# Fitting a nanobody to the loops of CutA

This site on CutA, a divalent cation tolerance protein from Tissierellia, posed a problem of mixed chemistry. Aromatic rings and prolines lay among glutamates and exposed loop backbone, so a binder had to cover greasy surface without stranding polar groups. All the structures and outcomes here were computed rather than measured, by predicting each complex and evaluating its interface.

Target sequence: MMYIKVEVFIPEQYEKNLIDALNTQGLLGAGAYDYVYASTKVMGHWRPLAGSKPFIGQTGALCGSKELKLEFRIQKNQKNVAESIIRRNHPYEEPIINFIELI

Starting nanobody: QVQLVESGGGLVQAGGSLRLSCAASGYLSIKYAVGWFRQAPGKEREGVAAMTVGTGTTLYADSVKGRFTISRDKGKNTVYLQMDSLKPEDTATYYCAAGKMNFFGSDFTQWGQGTQVTVSS

The predicted pose of the binder on its target:
Amino acid sequence: MMYIKVEVFIPEQYEKNLIDALNTQGLLGAGAYDYVYASTKVMGHWRPLAGSKPFIGQTGALCGSKELKLEFRIQKNQKNVAESIIRRNHPYEEPIINFIELI
Amino acid sequence: QVQLVESGGGLVQAGGSLRLSCAASGYLSIKYAVGWFRQAPGKEREGVAAMTVGTGTTLYADSVKGRFTISRDKGKNTVYLQMDSLKPEDTATYYCAAGKMNFFGSDFTQWGQGTQVTVSS
Repeated sequence: MMYIKVEVFIPEQYEKNLIDALNTQGLLGAGAYDYVYASTKVMGHWRPLAGSKPFIGQTGALCGSKELKLEFRIQKNQKNVAESIIRRNHPYEEPIINFIELI
Repeated sequence: QVQLVESGGGLVQAGGSLRLSCAASGYLSIKYAVGWFRQAPGKEREGVAAMTVGTGTTLYADSVKGRFTISRDKGKNTVYLQMDSLKPEDTATYYCAAGKMNFFGSDFTQWGQGTQVTVSS
């Protein structure tokens, strides 16, 4: 049986809705437990380049924002349903979602 | 597409208050941020206040913190800007805007036509 690790980066304010949606679909289960996942506080970093239109601040300045890295395991055949739920419950148009095969 | 229509601008004396409204037509999903920008004559357009549709998380320009409040009525699909303790330097055309969020912030691509706010001394 092939398992995959899911990593998703998300602003803290959206954690509950995403985790609840994943758990409702049975994606956070482990034996007699549910809501099985890990979270790590991280700092996202970027630098806006020419042609960007930041709300506040300037092009060329290094920027950061607080986010969570959420991590959990799923079976490989659950990838498409997990991705759909993550994208539906994620505030970003192009969220960072990593699917990593486990041995 | 979302269409945005502002209202509530006008002439007010310094120290006074105004409330701007922005009616949105179309669906604002959790992927949207909504906000207010302003532009005074001869100056670049600047961000004033913004909020996320999904959680209501707010962000304000330093020049308006404590005086302006952004809010939203989900049922009426309307965004408000309460402006208190107005100063002459707040005089500008105020624009409602909406944009989709990404890791690096929001890309505000939908704009209203603007409403004039004039603050006299």

Numbering runs sequentially along each chain rather than by an antibody scheme. At the start, the binder's CDR1 lay against target R87 to Y92, and its CDR2 reached target Q13, Y14, F55 and I56. CDR3 paired with the backbone of target E93 and set phenylalanines against target W46, Y92 and F55. Each mutant was made from, and compared with, the incumbent, the best design up to that point.

## N102Q

N102Q, in CDR3, ranked about level with the starting design, which stayed the incumbent. The asparagine had hydrogen-bonded to the backbone of target E94, whereas the longer glutamine rested against target E93. Binder D107 and F108 picked up hydrogen bonds to the backbone of target K53, perhaps offsetting the loss.

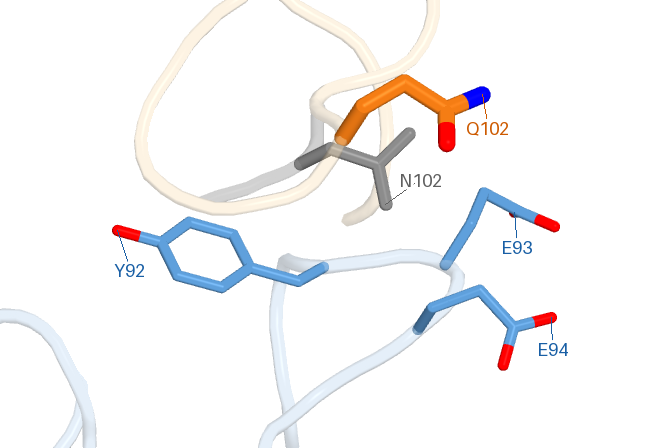
N102Q beside target Y92, E93 and E94, with the old side chain gray, the new one orange and target residues blue. Dashes in these pictures mark polar contacts in a single prediction; the text counts only contacts that most of the models share.

## K31I+T57S+F103Y+F104L

K31I+T57S+F103Y+F104L was predicted to destabilize the complex greatly and was dropped. Binder K31 had hydrogen-bonded to the target backbone at R87, H90 and Y92, which an isoleucine side chain cannot do, and both phenylalanines had lain against target W46. The mutant could not be placed reliably, and no one mutation could be blamed.

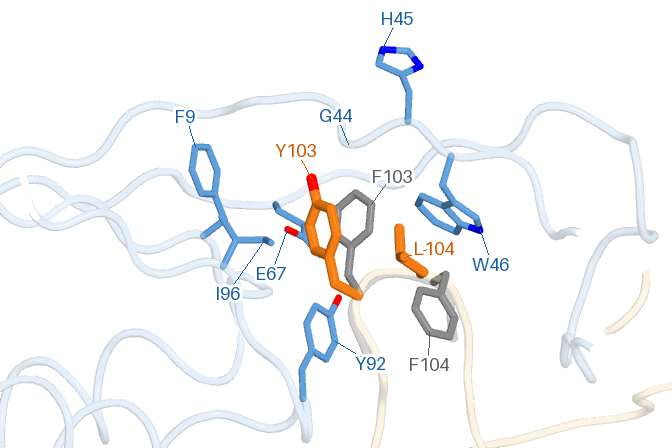
F103Y+F104L near target W46, E67 and Y92.

## I30F

I30F ranked higher and became the incumbent. In CDR1, the isoleucine had packed only against target N89, while the phenylalanine also reached Y14, H90 and P91. The broad ring probably helped by spanning the target's helical tyrosine and loop proline. Binder T57 gained a hydrogen bond to target Q13, and binder K31 lost its bond to the backbone of target Y92.

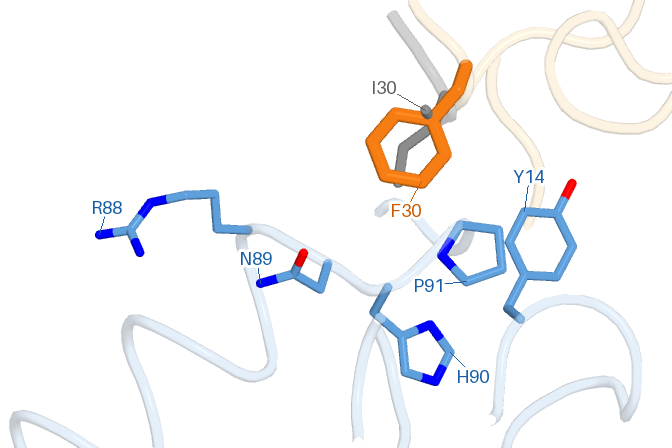
I30F with target Y14, N89, H90 and P91.

## T52S+T57S+N102V+F103M

The predicted effect of T52S+T57S+N102V+F103M was strongly negative, and the incumbent stood. No dependable binding geometry emerged. Valine could not reproduce the side-chain hydrogen bond from binder N102 to target E94, and methionine removed a ring lodged among target W46, Y92 and I96. Either may have mattered, as may the two serines in CDR2.

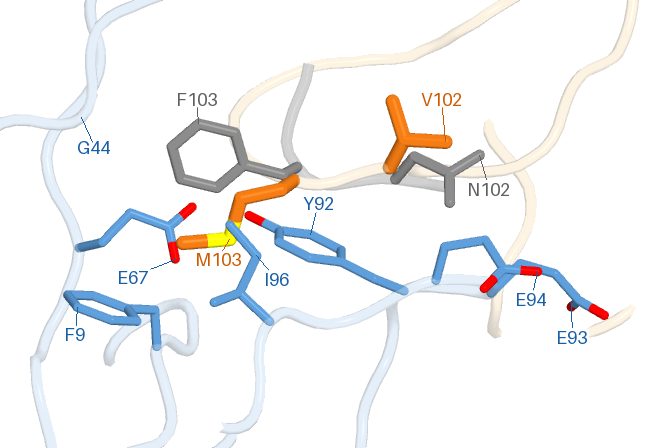
N102V+F103M near target E67, Y92, E94 and I96.

## S29D+T55A+K100R+D107E

S29D+T55A+K100R+D107E was predicted to stabilize the complex, and all four mutations were carried forward. In CDR2, A55 kept the threonine's contacts with target Q13 and Y14 and added a backbone hydrogen bond to Y14, possibly because a smaller residue let the loop settle closer. Binder T57 lost its bond to target Q13.

In CDR3, R100 preserved the lysine's salt bridge to target E93. Binder positions 29 and 107 made no persistent contact before or after, and the gain could not be assigned to a single mutation.

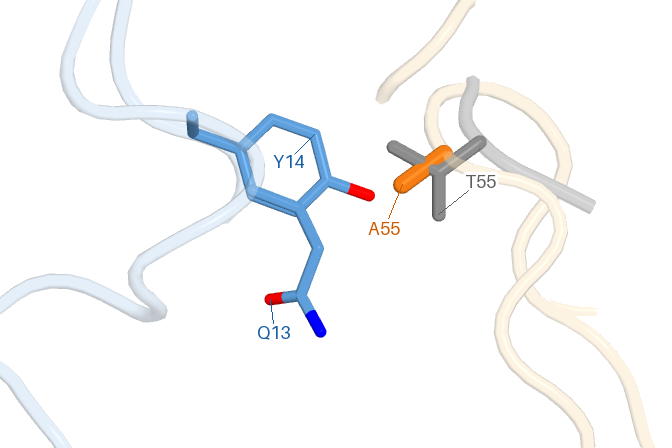
T55A beside target Q13 and Y14.

## A50Y+F103R

A50Y+F103R ranked higher and took over as incumbent. Binder Y50, in CDR2, met target F55 as the alanine had, but offered it an aromatic partner. Binder R103 kept the phenylalanine's packing against target Y92 and I96 while giving up G44, W46 and E67 in this model, and binder N102 lost its bond to target E94. Better coverage of target F55 may have outweighed these losses, but the contacts did not clearly explain the gain.

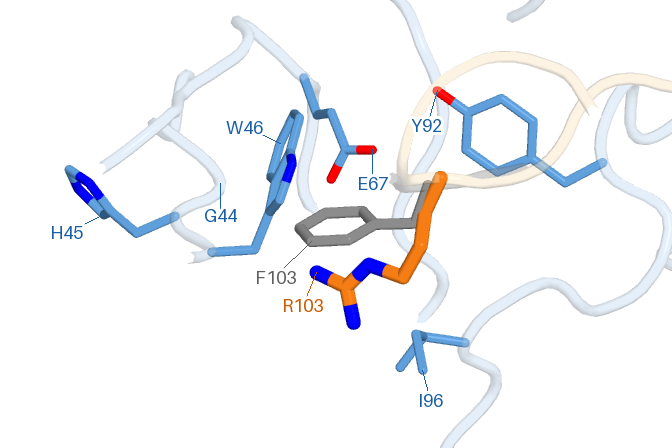
F103R among target G44, W46, E67, Y92 and I96.

## M101R+N102D

M101R+N102D had a negative predicted effect and was not kept. In CDR3, R101 retained the backbone pairing with target E93 and the contact with Y92, but traded packing on P91 for a hydrogen bond to Y14. Binder residue 102 only grazed target Y92 in either form. The lost proline contact, or a new carboxylate near the target's glutamates, could have been responsible.

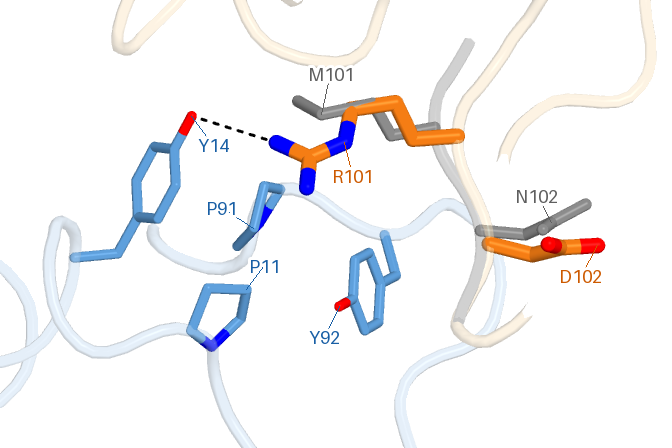
M101R+N102D with target Y14, P91 and Y92.

## Y50P

Y50P ranked lower, so the tyrosine stayed. Proline still touched target F55, but binder A55 lost its backbone hydrogen bond to target Y14. Lacking an amide hydrogen and restricting the backbone, proline may have disturbed CDR2 as well as offering less surface.

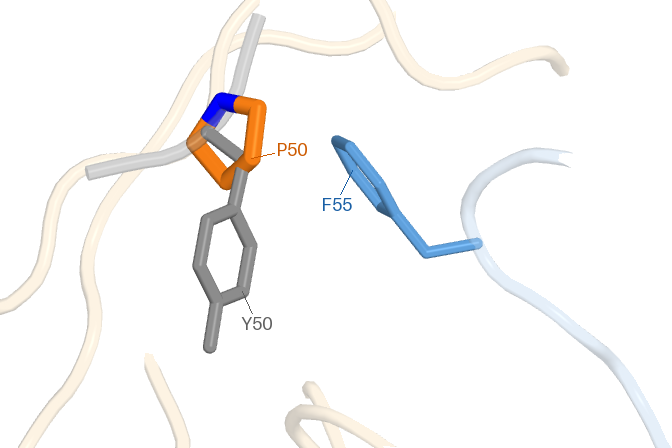
Y50P beside target F55.

## A55F+T57H+L59F+F104L

A55F+T57H+L59F+F104L ranked far lower and was discarded. It enlarged three CDR2 residues that had faced target Q13, Y14, F55 and I56, and removed the CDR3 ring at 104 from target W46. Crowding was a plausible cause, but the predicted arrangement was too uncertain to show it.

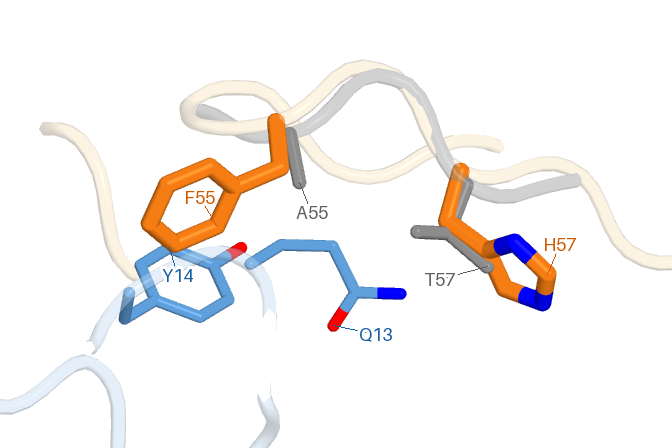
A55F+T57H laid onto the earlier design's pose, beside target Q13 and Y14.

## G54W+A55V

G54W+A55V was predicted to destabilize the complex severely, leaving the incumbent in place. Binder G54 had only brushed target Y14, while the tryptophan spread across Y14, N17, N89 and P91. Binder V55 still packed against target Q13 and Y14 but lacked the backbone hydrogen bond. Meanwhile binder F30 lost target Y14, N89 and H90, which suggested that two large rings were competing for one patch.

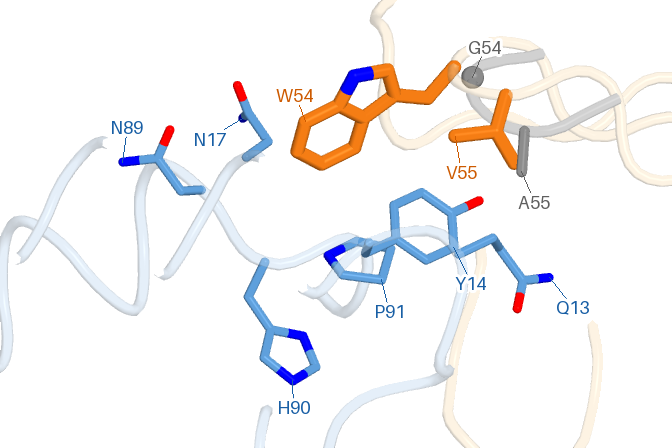
G54W+A55V with target Q13, Y14, N17, N89 and P91.

## M101F

The predicted effect of M101F was positive, and it joined the incumbent. Like methionine, phenylalanine lay against target P91 and Y92 and paired its backbone with E93. The differences appeared next door: binder N102 gained hydrogen bonds to the backbone of target E93 and E94, and binder R103 exchanged target I96 for G44. The stiffer side chain probably seated this stretch of CDR3 better.

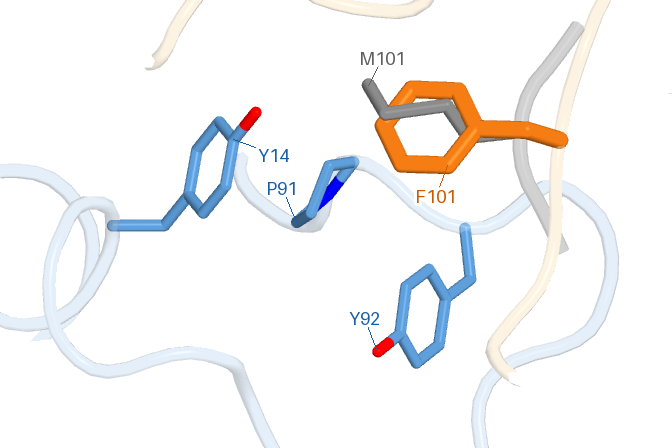
M101F beside target Y14, P91 and Y92.

## L59N

L59N ranked far lower and was rejected. The CDR2 leucine had packed against target I56, whereas the asparagine scarcely reached I56 or F55. Binder N102 also lost its bond to target E93, and binder R103 its contact with target G44. Leucine and asparagine are similar in shape, so the likely cost was a polar amide facing a hydrophobic loop.

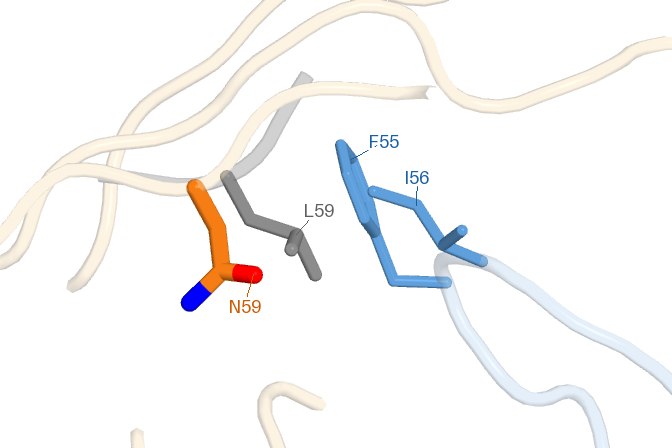
L59N beside target F55 and I56.

## F101R

F101R was predicted to destabilize the complex, and the phenylalanine was retained. Arginine again hydrogen-bonded to target Y14 and let go of P91, and binder N102 lost its bonds to the target backbone. A salt bridge regained between binder R100 and target E93 did not compensate. Nonpolar coverage of the proline seemed worth more than the new polar contacts.

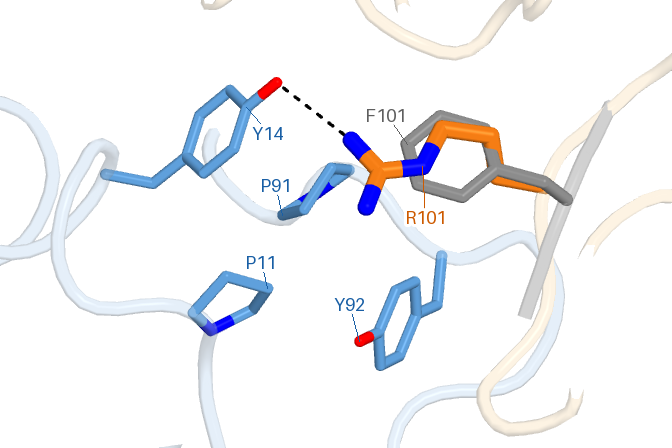
F101R with target P11, Y14, P91 and Y92.

## F30V+Y50P+L59R+F108V

F30V+Y50P+L59R+F108V had a large negative predicted effect and was set aside. It took one ring from the target's Y14 and P91 patch and two from target F55, and put a charge where leucine had met target I56. With no trustworthy model of the complex, lost hydrophobic packing remained an inference.

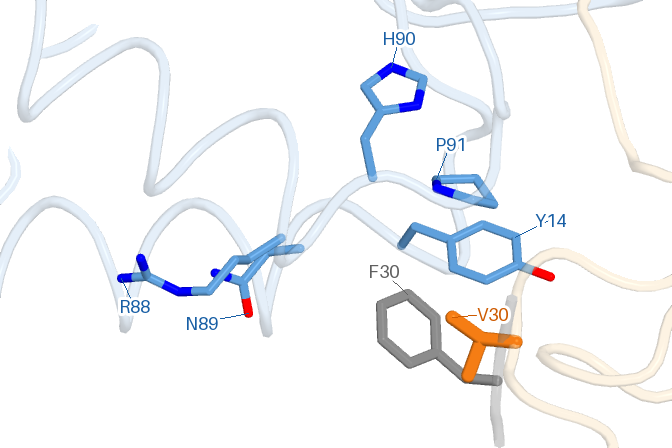
F30V near target Y14, N89, H90 and P91.

## F101I+F108S

F101I+F108S ranked much lower and was not adopted. Binder I101 held on to target Y92 and E93 but missed P91, and binder N102 again lost its hydrogen bonds. Binder S108 still touched target F55, which drew new contacts from binder A97 and S106. That adjustment apparently could not replace the two rings, whose separate contributions were unresolved.

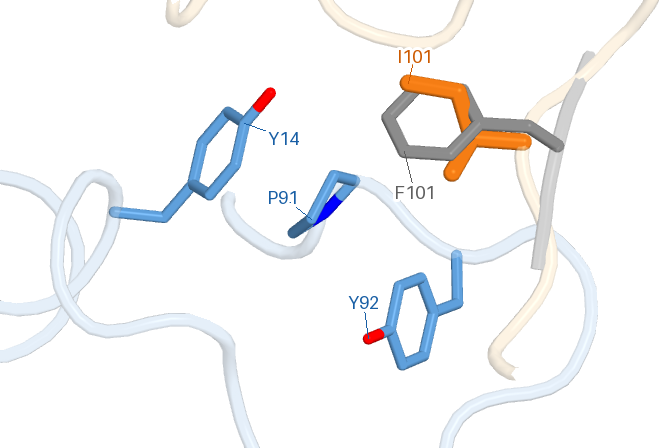
F101I beside target Y14, P91 and Y92.

## F30D

F30D was predicted to destabilize the complex sharply, so F30 remained. The ring had covered target Y14, N89, H90 and P91, and with aspartate the nanobody found no convincing placement. A short carboxylate would presumably leave that patch unfilled and be costly to strip of water.

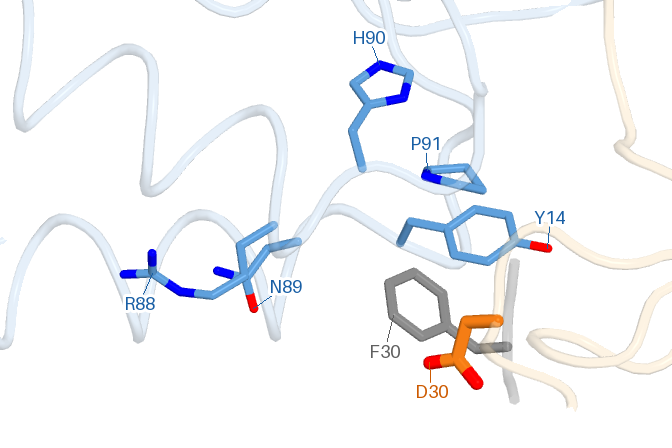
F30D laid onto the earlier design's pose, near target Y14, N89, H90 and P91.

## R103E

R103E ranked lower, and the arginine was kept. In the incumbent as now modelled, R103 lay along target G44, W46, E67 and Y92 and formed a salt bridge with E67. Glutamate kept only Y92, and binder F101 and N102 lost their hydrogen bonds to the target backbone. Repulsion from target E67 probably unsettled the loop.

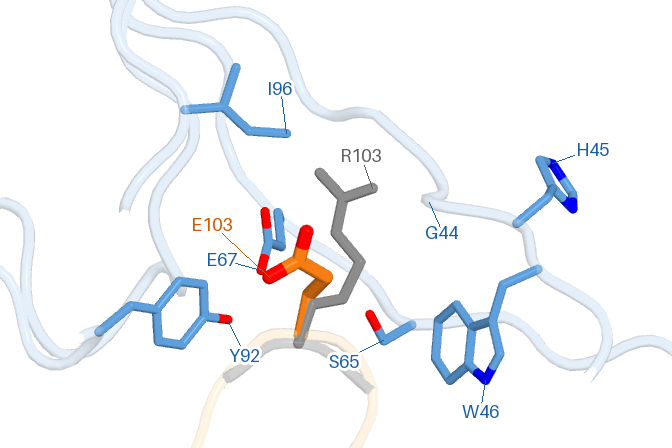
R103E among target G44, W46, E67 and Y92.

## The resulting design

The best design overall carried S29D+I30F+A50Y+T55A+K100R+M101F+F103R+D107E. It ranked far higher than the start, and its interface was predicted with confidence.

Final sequence: QVQLVESGGGLVQAGGSLRLSCAASGYLDFKYAVGWFRQAPGKEREGVAYMTVGAGTTLYADSVKGRFTISRDKGKNTVYLQMDSLKPEDTATYYCAAGRFNRFGSEFTQWGQGTQVTVSS

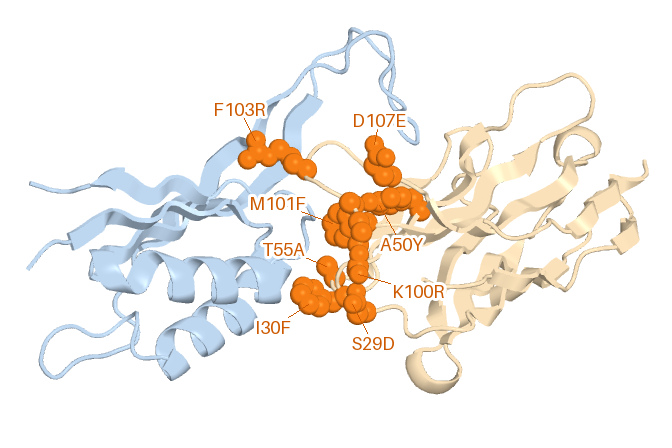
The whole final complex, with the target pale blue, the binder pale orange and side chains that differ from the start as orange spheres.

## What this target wants from a binder

The predictions favored phenylalanine at binder positions 30 and 101, both against target P91, and each was supported by a single mutation. On the target's F55 and I56 loop they favored a hydrophobic leucine at binder 59, accompanied by the rings of binder F37, Y50 and F108. Binder F104 covered target W46, though it was never tested alone.

The favored polar contacts went largely to target backbone, from the side chains of binder K31 and N102 and the main chain of F101. Arginine suited binder 103, opposite target E67, better than glutamate did. The small alanine at binder 55 and the arginine at 100 also belonged to the preferred interface, although they arrived with other mutations.

The predictions argued against acids at binder 30 or 103, a polar residue at 59, arginine at 101, proline at 50, and added bulk around 54 and 55. New contacts tended not to pay when they displaced the rings on target P91 or the hydrogen bonds along target E93 and E94.